# Shaping a nanobody against an HTH-type transcriptional regulator

Target, an HTH-type transcriptional regulator from Bacillales: MKREGIGELDLELTPRMQLQRRMIDAIAQTMDLYGANYSFGQLYGIMFFEDRPMTLEEMKHMMSMSKSNMSYGVRSLISSGMVTKLTEKQDRKDLYMAETDFFRAFRSFFTMKLQREIDVMNEALEHVLPGLQELLEEAELSEDERERCLIDYAKIQHAVEFYQSLQQFVDELRVGDILPYKGGA

Starting binder, a 122-residue nanobody: QVQLVESGGGSVQPGESLRLSCQASGRGYRILGIAWYRQAPGKQRELVARITPYGIINYGDSAWGRFTISRDNTRNTVYLQMTSLNVEDTAVYYCNGIAAPLSNYALIDDYWGRGTQVTVSS

A model of the two together, with the target as the first chain:
């Protein structure tokens, strides 16, 4: 027979929760490595193990964060596909839930992060490459400066090739050609 | 019902250490955090330290570097270890719990212990 609350010690961090904390920290550290705020990764990790709808107020207290910081963090996790806002409410308060399938959650997260990198780099490349070409065509460019521009041009062309390849990788990741479901058919 | 019981207060000399304990219980409740607050005569109550269910810790400015919050899983107890005490640490120390009923996590409320006196004097 199972009683309500028996397996849930009010304050005690059980051995199971200590292990959960280790994974929560690892998730946060990994997401921080890829440019997400460490605390928002902790929030995702906590929601992952809670595995139930949560209100913003509840999350705020569990994270010991301000209301505005918590609201920003939840929006960031939603935009990366790690958290979903549910259509149902509890006592007129919005409910949120973590995506618990790592293949879906981290595919969404990585494609968003990598696409941002590609977009930032491509915008810079779109200005720098033609700018170097224009410099190389100037009659008053010194021989030494011309040689340096040619070296830079080769470096920039190398970067263009890399980000084209990275865009293809992201496109394949986004559609599930990489990290597909492993159910064997 | 959430119940918070503080202990470990007392009188000490400057430079000494003291450990406060808060035993928390809350059958039918999810505890979202346990904190130590303090209130010196004539001053506002201020956060000293907070620990959440997954062990996220936050310290108030006055506690930074000198006080440590921790928990004992076997005793349902949260500790505040205070070191290098000075007269400005003289206050009533309160245990605070933020909790919601297991039946409705949206009904979050504060719960307070009675407090324990800490006096630092030579």
């Amino acid at each position: 027979m199972k009683r309500e609350g028996i397996g849930e010690l009010d304050l005690e961090l059980t051995p199971r929760m200590q292990l959960q904390r280790r994974m929560i920290d690892a998730i946060a550290q990994t997401m921080d490595l890829y440019g997400a705020n460490y605390s928002f990764g902790q929030l995702y990790g906590i929601m992952f193990f809670e595995d139930r709808p949560m209100t913003l107020e509840e999350m705020k207290h569990m994270m010991s964060m301000s209301k505005s910081n918590m609201s920003y963090g939840v929006r960031s996790l939603i935009s990366s596909g790690m958290v979903t806002k549910l259509t149902e409410k509890q006592d007129r308060k919005d409910l949120y839930m973590a995506e618990t399938d790592f293949f879906r959650a981290f595919r969404s997260f990585f494609t968003m992060k990598l696409q941002r990198e590609i977009d930032v780099m491509n915008e810079a490349l779109e200005h720098v490459l033609p700018g170097l070409q224009e410099l190389l065509e100037e009659a008053e460019l010194s021989e030494d400066e011309r040689e340096r521009c040619l070296i830079d041009y080769a470096k920039i062309q190398h970067a263009v090739e890399f980000y084209q390849s990275l865009q293809q990788f992201v496109d394949e990741l986004r559609v599930g050609d990489i990290l597909p479901y492993k159910g064997g058919a | 019902q959430v119940q918070l019981v503080e202990s470990g207060g007392g009188s000490v000399q400057p430079g000494e250490s003291l450990r406060l304990s808060c035993q928390a219980s809350g059958r039918g409740y999810r505890i979202l955090g346990i904190a130590w607050y303090r209130q010196a005569p004539g001053k506002q109550r201020e956060l000293v330290a907070r620990i959440t269910p997954y062990g996220i810790i936050n310290y108030g400015d006055s506690a930074w570097g000198r006080f440590t919050i921790s928990r004992d899983n076997t005793r349902n107890t949260v500790y505040l270890q205070m070191t290098s005490l000075n007269v400005e640490d003289t206050a009533v120390y309160y245990c605070n719990g933020i909790a919601a009923p297991l039946s409705n996590y949206a009904l979050i409320d504060d719960y307070w212990g009675r407090g324990t006196q800490v006096t630092v004097s030579s």

Numbering is sequential along each chain, with no antibody scheme applied. The site is mostly helical. The binder's CDR1 and CDR2 loops lie around target Glu50, His61 and Met62, while CDR3 reaches target Glu58 and the loop bearing Gln90.

Every structure and every effect on binding here comes from computation, not experiment. Each round swaps residues in the best binder so far, called the parent.

## Round 1

Thr52 to Asn and Pro53 to Val (CDR2), with Tyr105 to Pro (CDR3), are predicted to harm binding. In the parent, Thr52 and Pro53 rest against target Met62, with Thr52 hydrogen-bonding to its backbone, and Tyr105 lies against target Arg52 and Glu58. The variant cannot be placed reliably, and no single swap can be blamed.

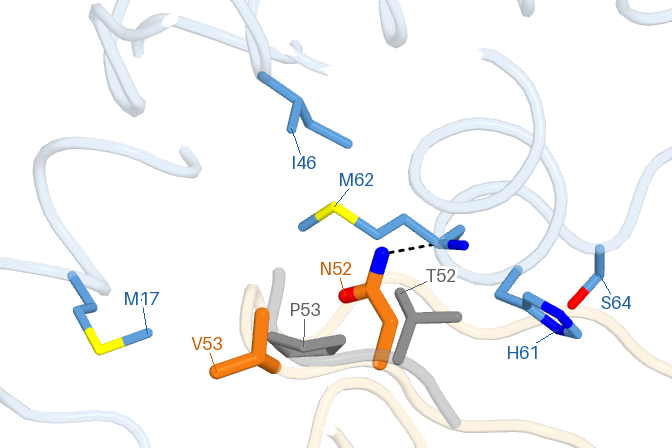
Pro53 to Val and Thr52 to Asn near target His61 and Met62, with old side chains gray, new ones orange and target residues blue. Dashes in these pictures mark polar contacts in a single prediction; the text goes by what most predictions agree on, which may be fewer bonds.

## Round 2

With Arg30 to Glu (CDR1), the binder is predicted to fall far below the parent. Arg30 forms a salt bridge with target Glu50, despite sitting near the positive target Arg52. The variant's position is uncertain, but the charge reversal probably turns attraction to Glu50 into repulsion.

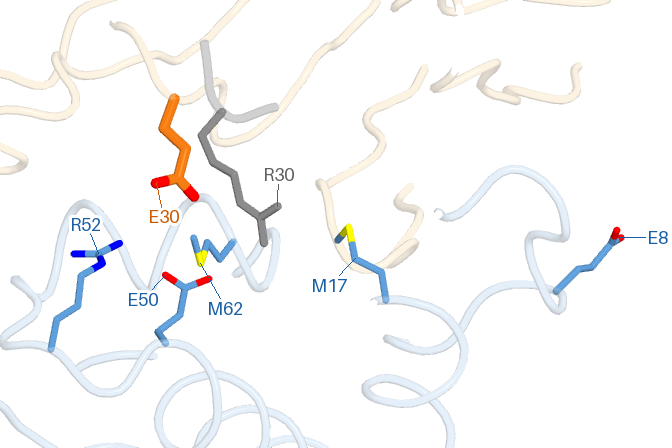
Arg30 to Glu near target Glu50 and Arg52.

## Round 3

Arg27 to His (CDR1) seems to do little to predicted binding. Arg27 has no lasting contact, and His27 only grazes target Gly7, suggesting a peripheral position. Binder Asn76 picks up target Leu11 without evident benefit, and the parent stays.

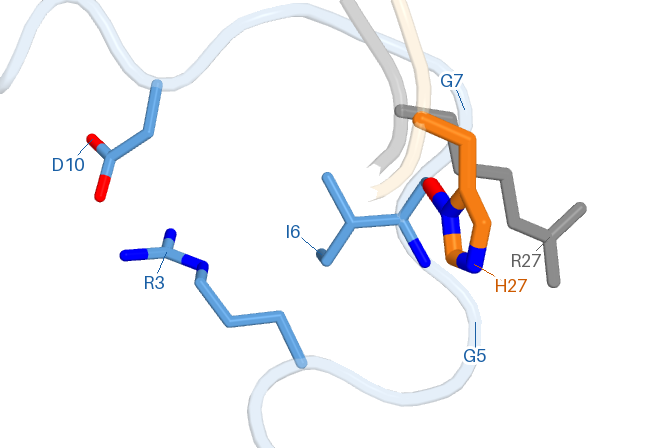
Arg27 to His near target Gly7 and Asp10.

## Round 4

Leu32 to Ala (CDR1) with Tyr105 to Met (CDR3) is very harmful to modelled binding. Leu32 nestles against target Glu58, His61 and Met62, and Tyr105 also covers Glu58. No dependable pose emerges. Shrinking one side chain and removing the other's ring may strip too much from this patch.

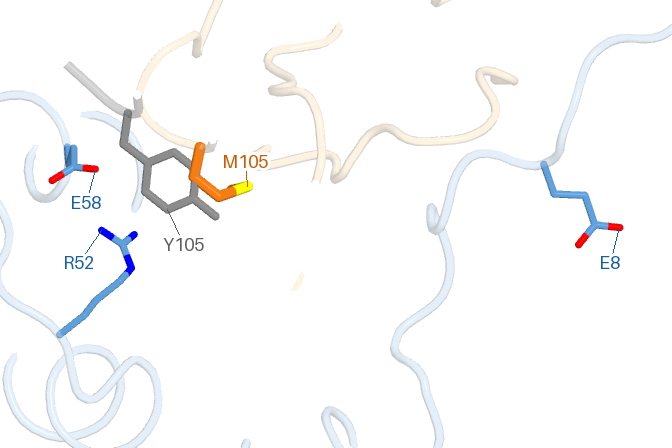
Tyr105 to Met near target Arg52 and Glu58.

## Round 5

With Ile31 to Tyr (CDR1), the binder underperforms the parent in the prediction. Ile31 only brushes target Leu11, and the variant has no clear placement, so the contacts do not explain the loss.

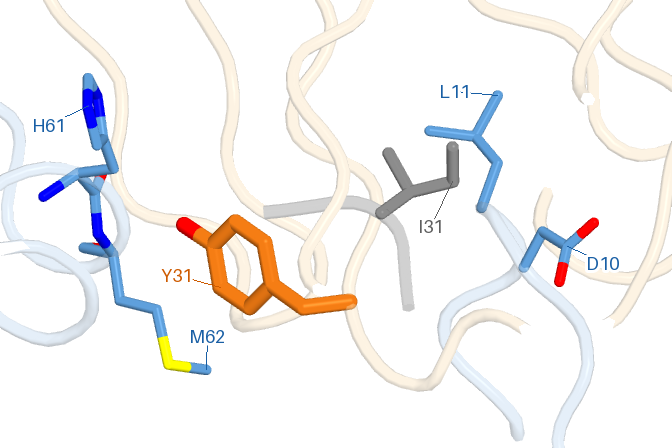
Ile31 to Tyr, overlaid on the parent's pose, near target Asp10 and Leu11.

## Round 6

Asn58 to Asp (CDR2) seems to help predicted binding. Asn58 just reaches target Ser64, whereas Asp58 hydrogen-bonds to it. A carboxylate is a strong acceptor on a side chain of nearly the same size, which plausibly explains the gain. This variant becomes the parent.

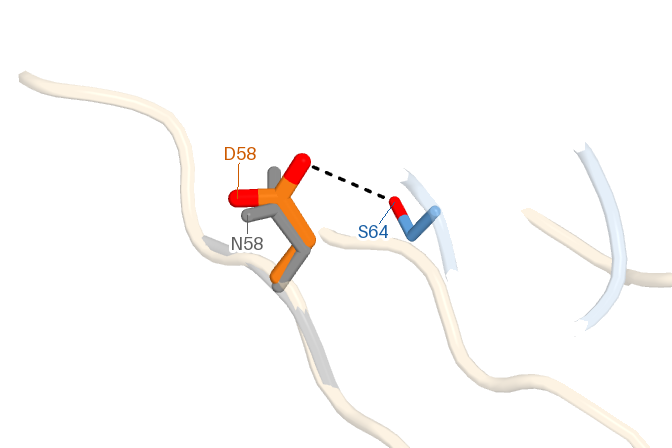
Asn58 to Asp beside target Ser64, with the parent overlaid on the variant's pose.

## Round 7

Gly33 to Ser (CDR1) with Pro53 to Val (CDR2) benefits computed binding. Ser33 adds a faint touch on target His61, Val53 keeps the hydrophobic contact with target Met62, and binder Tyr54 loses target Gln20. These small changes do not clearly explain the gain, though they suggest that Val53 alone is not the problem in round 1. Both swaps carry forward.

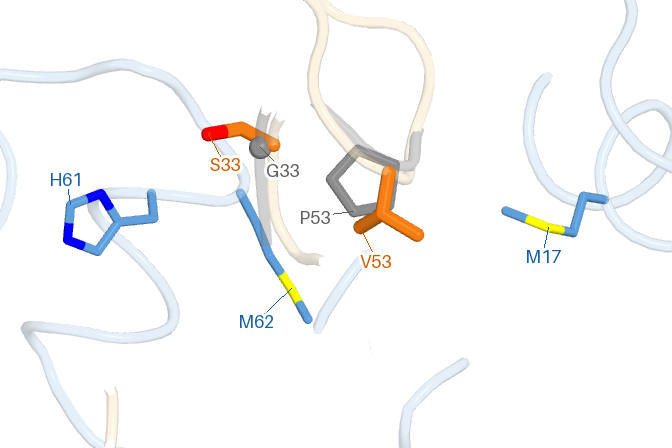
Pro53 to Val and Gly33 to Ser near target His61 and Met62.

## Round 8

With Gly55 to Trp (CDR2), plus Ile98 to Asn and Ala106 to Asn (CDR3), the binder is expected to perform like the parent. Trp55 leans on target Leu13 and Arg21. Asn98 hydrogen-bonds to target His61, and Asn106 to target Thr55 and Gln90.

Meanwhile, the backbone bonds from binder position 106 to target Lys93 and from binder Tyr54 to target Arg21 disappear, and binder Leu32 loses target Glu58. Gains and losses may cancel, and the parent stays.

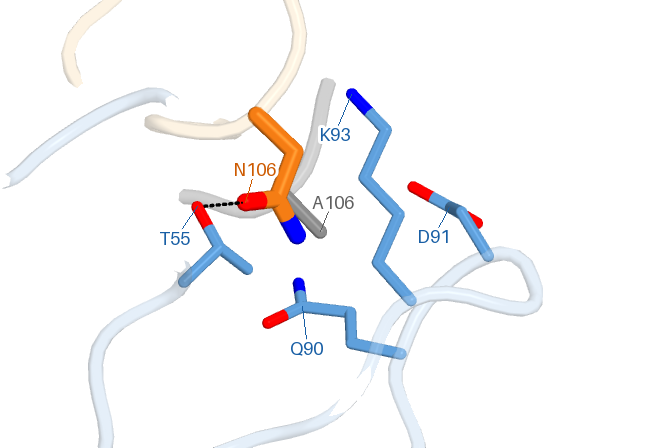
Ala106 to Asn near target Thr55, Gln90 and Lys93.

## Round 9

Arg50 to Lys (CDR2) with Tyr105 to Asp (CDR3) seems to hurt predicted binding badly. Lys50, like the arginine, only skims the target. Asp105 forms a salt bridge with target Arg52 but puts a negative charge beside target Glu58.

The pose shifts, and binder Leu32, Val53 and Asn104 each lose contacts. An uncharged ring may suit this pair of opposite charges better, although Lys50 could share the blame.

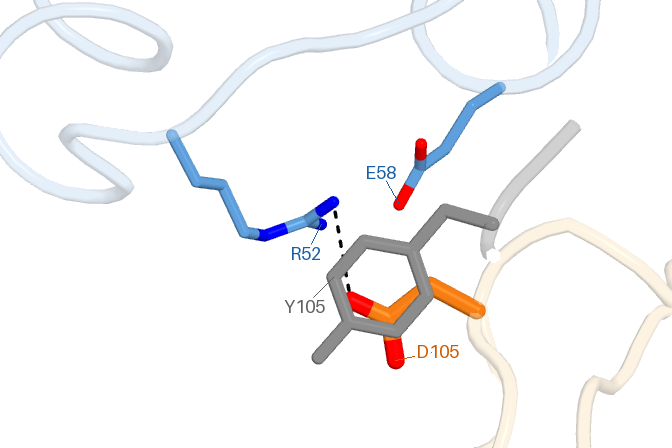
Tyr105 to Asp near target Arg52 and Glu58.

## Round 10

Ile56 to Arg with Asp58 to Glu (both CDR2) does severe harm to modelled binding. In the parent, Ile56 sits against target Met63 and Asp58 bonds to target Ser64. The variant's pose is unresolved. Arginine may be a poor partner for methionine, and the longer acid may overshoot the serine.

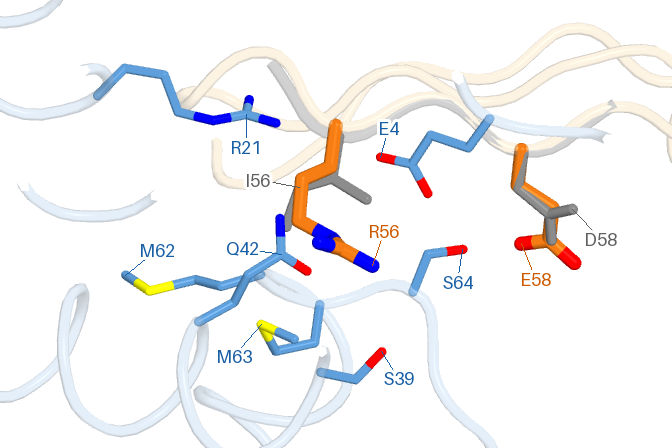
Ile56 to Arg and Asp58 to Glu, overlaid on the parent's pose, near target Met63 and Ser64.

## Round 11

With Arg50 to Lys and Tyr59 to Arg (CDR2), plus Ile108 to Lys (CDR3), the binder is predicted to trail the parent by far. Arg50 and Tyr59 make little or no contact, while Ile108 lies across target Glu57, Glu58 and His61. Lysine might look suited to those acids, yet no trustworthy pose results, and the cause stays open.

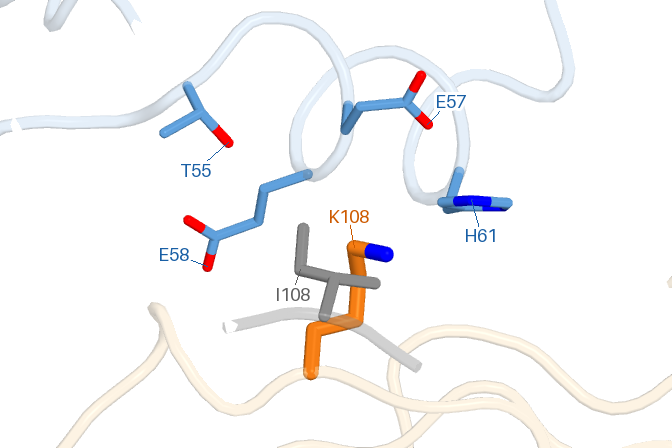
Ile108 to Lys near target Glu57, Glu58 and His61.

## Round 12

Leu32 to Asn (CDR1) with Asn104 to Leu (CDR3) appears to hurt computed binding greatly. The variant finds no reliable placement. One swap puts a small polar group where leucine meets target Met62. The other removes the amide that hydrogen-bonds to the target's Gln90 loop. Either could be costly.

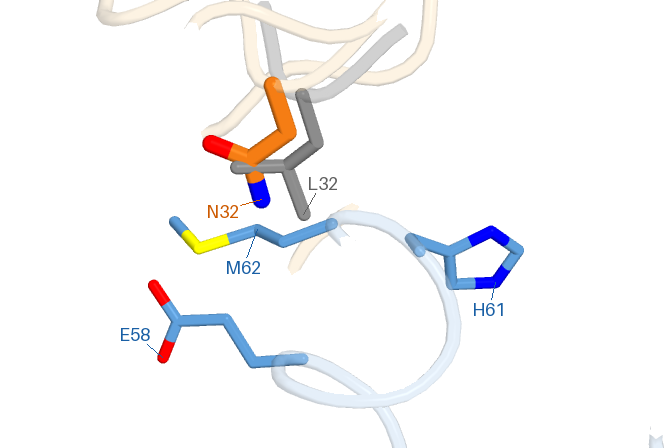
Leu32 to Asn near target Glu58, His61 and Met62.

## Round 13

Leu32 to Tyr (CDR1), with Gly55 to Val and Ile57 to Lys (CDR2), is predicted to benefit binding. Tyr32 gives up target His61 but stays against Glu58 and Met62, adding a hydrogen bond to Glu58. Val55 meets target Glu12 and Leu13, and its backbone bonds to target Arg21. Lys57 forms a salt bridge with target Glu12, where Ile57 has no lasting contact.

The pose shifts, letting the binder's framework residues Arg71 and Asn73 hydrogen-bond to target Glu12 and Leu11, respectively. The credit cannot be divided, and all three swaps enter the parent.

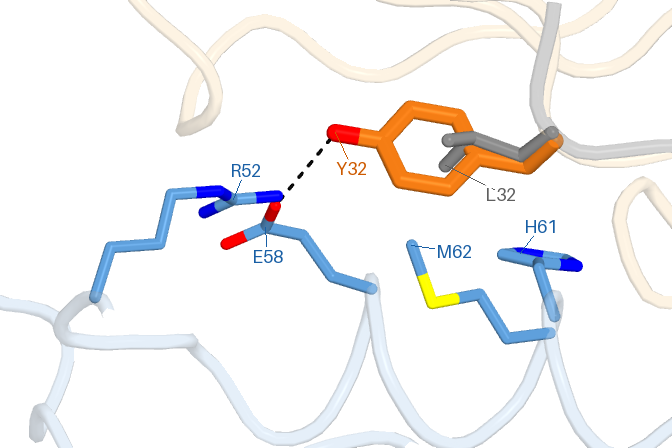
Leu32 to Tyr near target Glu58, His61 and Met62.

## Round 14

With Tyr32 to Ser and Ser33 to Ala (CDR1), plus Ile98 to Asn (CDR3), the binder is expected to underperform the parent. Ser32 only grazes target Glu58, His61 and Met62, losing the tyrosine's hydrogen bond and close fit. Ala33 brushes target His61 as before, and Asn98 again bonds to it. The missing ring is the likeliest cause, though it is not tested alone.

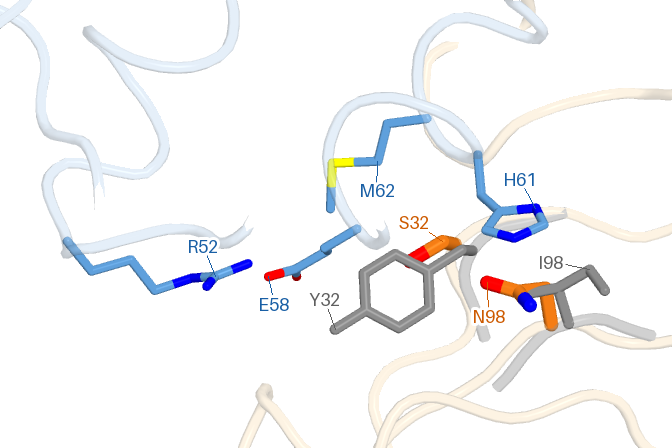
Tyr32 to Ser and Ile98 to Asn near target Glu58, His61 and Met62.

## Round 15

Val55 to Gly and Asp58 to Asn (CDR2), with Tyr105 to Pro (CDR3), seem to hurt predicted binding sharply. Gly55 loses target Glu12 and Leu13, and Pro105 loses target Arg52. Binder Lys57 drops its salt bridge, and binder Tyr54 leaves target Met17.

Asn58 still bonds to target Ser64, so that bond alone does not secure the interface. New contacts with the target's N-terminus apparently fail to compensate.

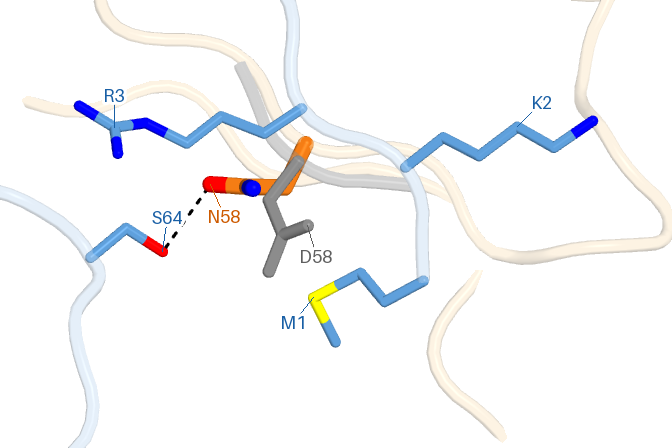
Asp58 to Asn near target Met1, Arg3 and Ser64.

## Round 16

Arg50 to Trp, Ile56 to Phe and Asp58 to His (all CDR2) are harmful to modelled binding. Phe56 extends beyond target Met63 to Arg21, Gln42 and Ile46, and Trp50 meets target His61. However, the parent's hydrogen bonds from Arg50 and Asp58 to target Ser64 vanish, and binder Val53 leaves target Met62. The added aromatic surface seems not to repay these losses.

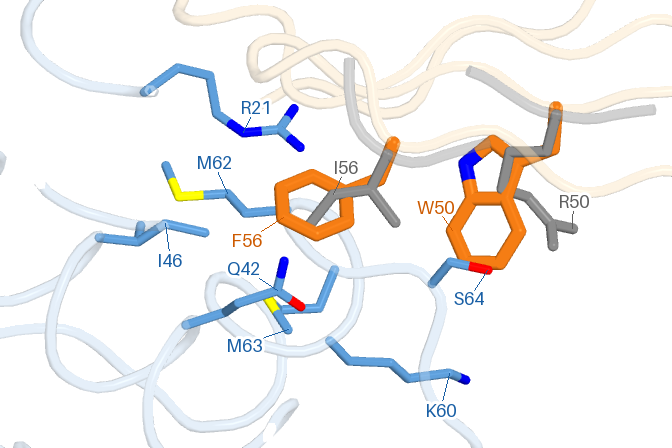
Ile56 to Phe and Arg50 to Trp near target Gln42, Ile46, Met63 and Ser64.

## Round 17

With Arg30 to Leu (CDR1), plus Ile56 to Leu and Asp58 to Tyr (CDR2), the binder is computed to lag far behind the parent. Leu56 retains target Met63, but Leu30 cannot bridge to target Glu50, and Tyr58 finds no lasting partner. The pose moves, and binder Arg50, Arg71 and Asn73 lose hydrogen bonds. Removing both charged anchors probably loosens the interface.

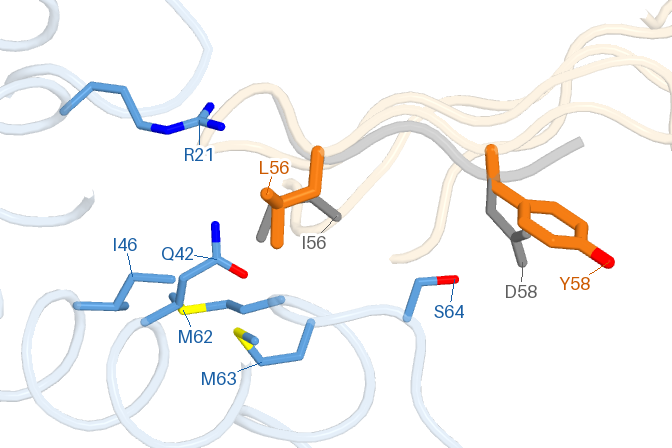
Ile56 to Leu and Asp58 to Tyr near target Met63 and Ser64.

## Round 18

Asp58 to Tyr (CDR2) with Asn104 to Asp (CDR3) appears to hurt predicted binding heavily. The variant cannot be positioned with confidence. Tyrosine may be too bulky to replace the short link to target Ser64, and Asp104 may repel target Asp91, to which Asn104 hydrogen-bonds.

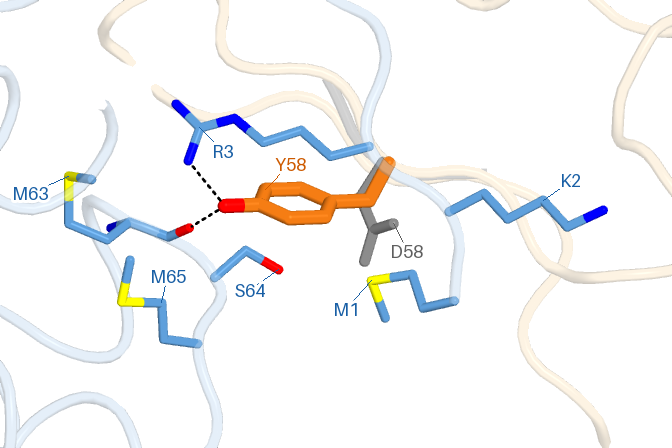
Asp58 to Tyr near target Met63, Ser64 and Met65.

## The resulting design

The best design comes from round 13 and carries Leu32 to Tyr, Gly33 to Ser, Pro53 to Val, Gly55 to Val, Ile57 to Lys and Asn58 to Asp. Its predicted binding is far better than the start's, with moderate confidence in the modelled interface.

Final sequence: QVQLVESGGGSVQPGESLRLSCQASGRGYRIYSIAWYRQAPGKQRELVARITVYVIKDYGDSAWGRFTISRDNTRNTVYLQMTSLNVEDTAVYYCNGIAAPLSNYALIDDYWGRGTQVTVSS

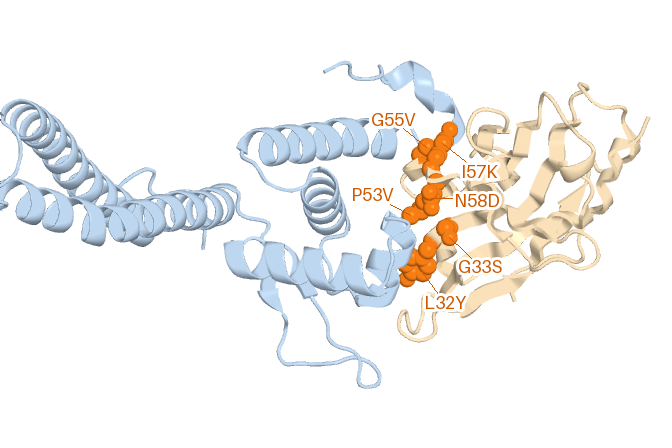
The final complex, with the target pale blue, the binder pale orange and side chains that differ from the start as orange spheres.

## What this target wants

The predictions favor a largely hydrophobic center around target Met62 and Met63, supplied by binder Tyr32, Thr52, Val53, Tyr54 and Ile56. Tyr54 also reaches target Met17, Ile24, Ile46 and Glu50, though it is never swapped.

Around that center, they favor matched polar partners: binder Arg30 for target Glu50, Lys57 for target Glu12, and Asp58 with Arg50 for target Ser64. Binder Val55 and the framework hold the target's Leu11 to Leu13 stretch. In CDR3, the best model keeps a ring at 105, an amide at 104, and isoleucines at 98 and 108 against target His61.

Single swaps support only keeping acid away from position 30, avoiding tyrosine at 31 and choosing Asp over Asn at 58. Combined swaps also caution against shrinking position 32, enlarging 58, or replacing Asn104 or Tyr105. New contacts offer little predicted benefit when established ones are lost along the way.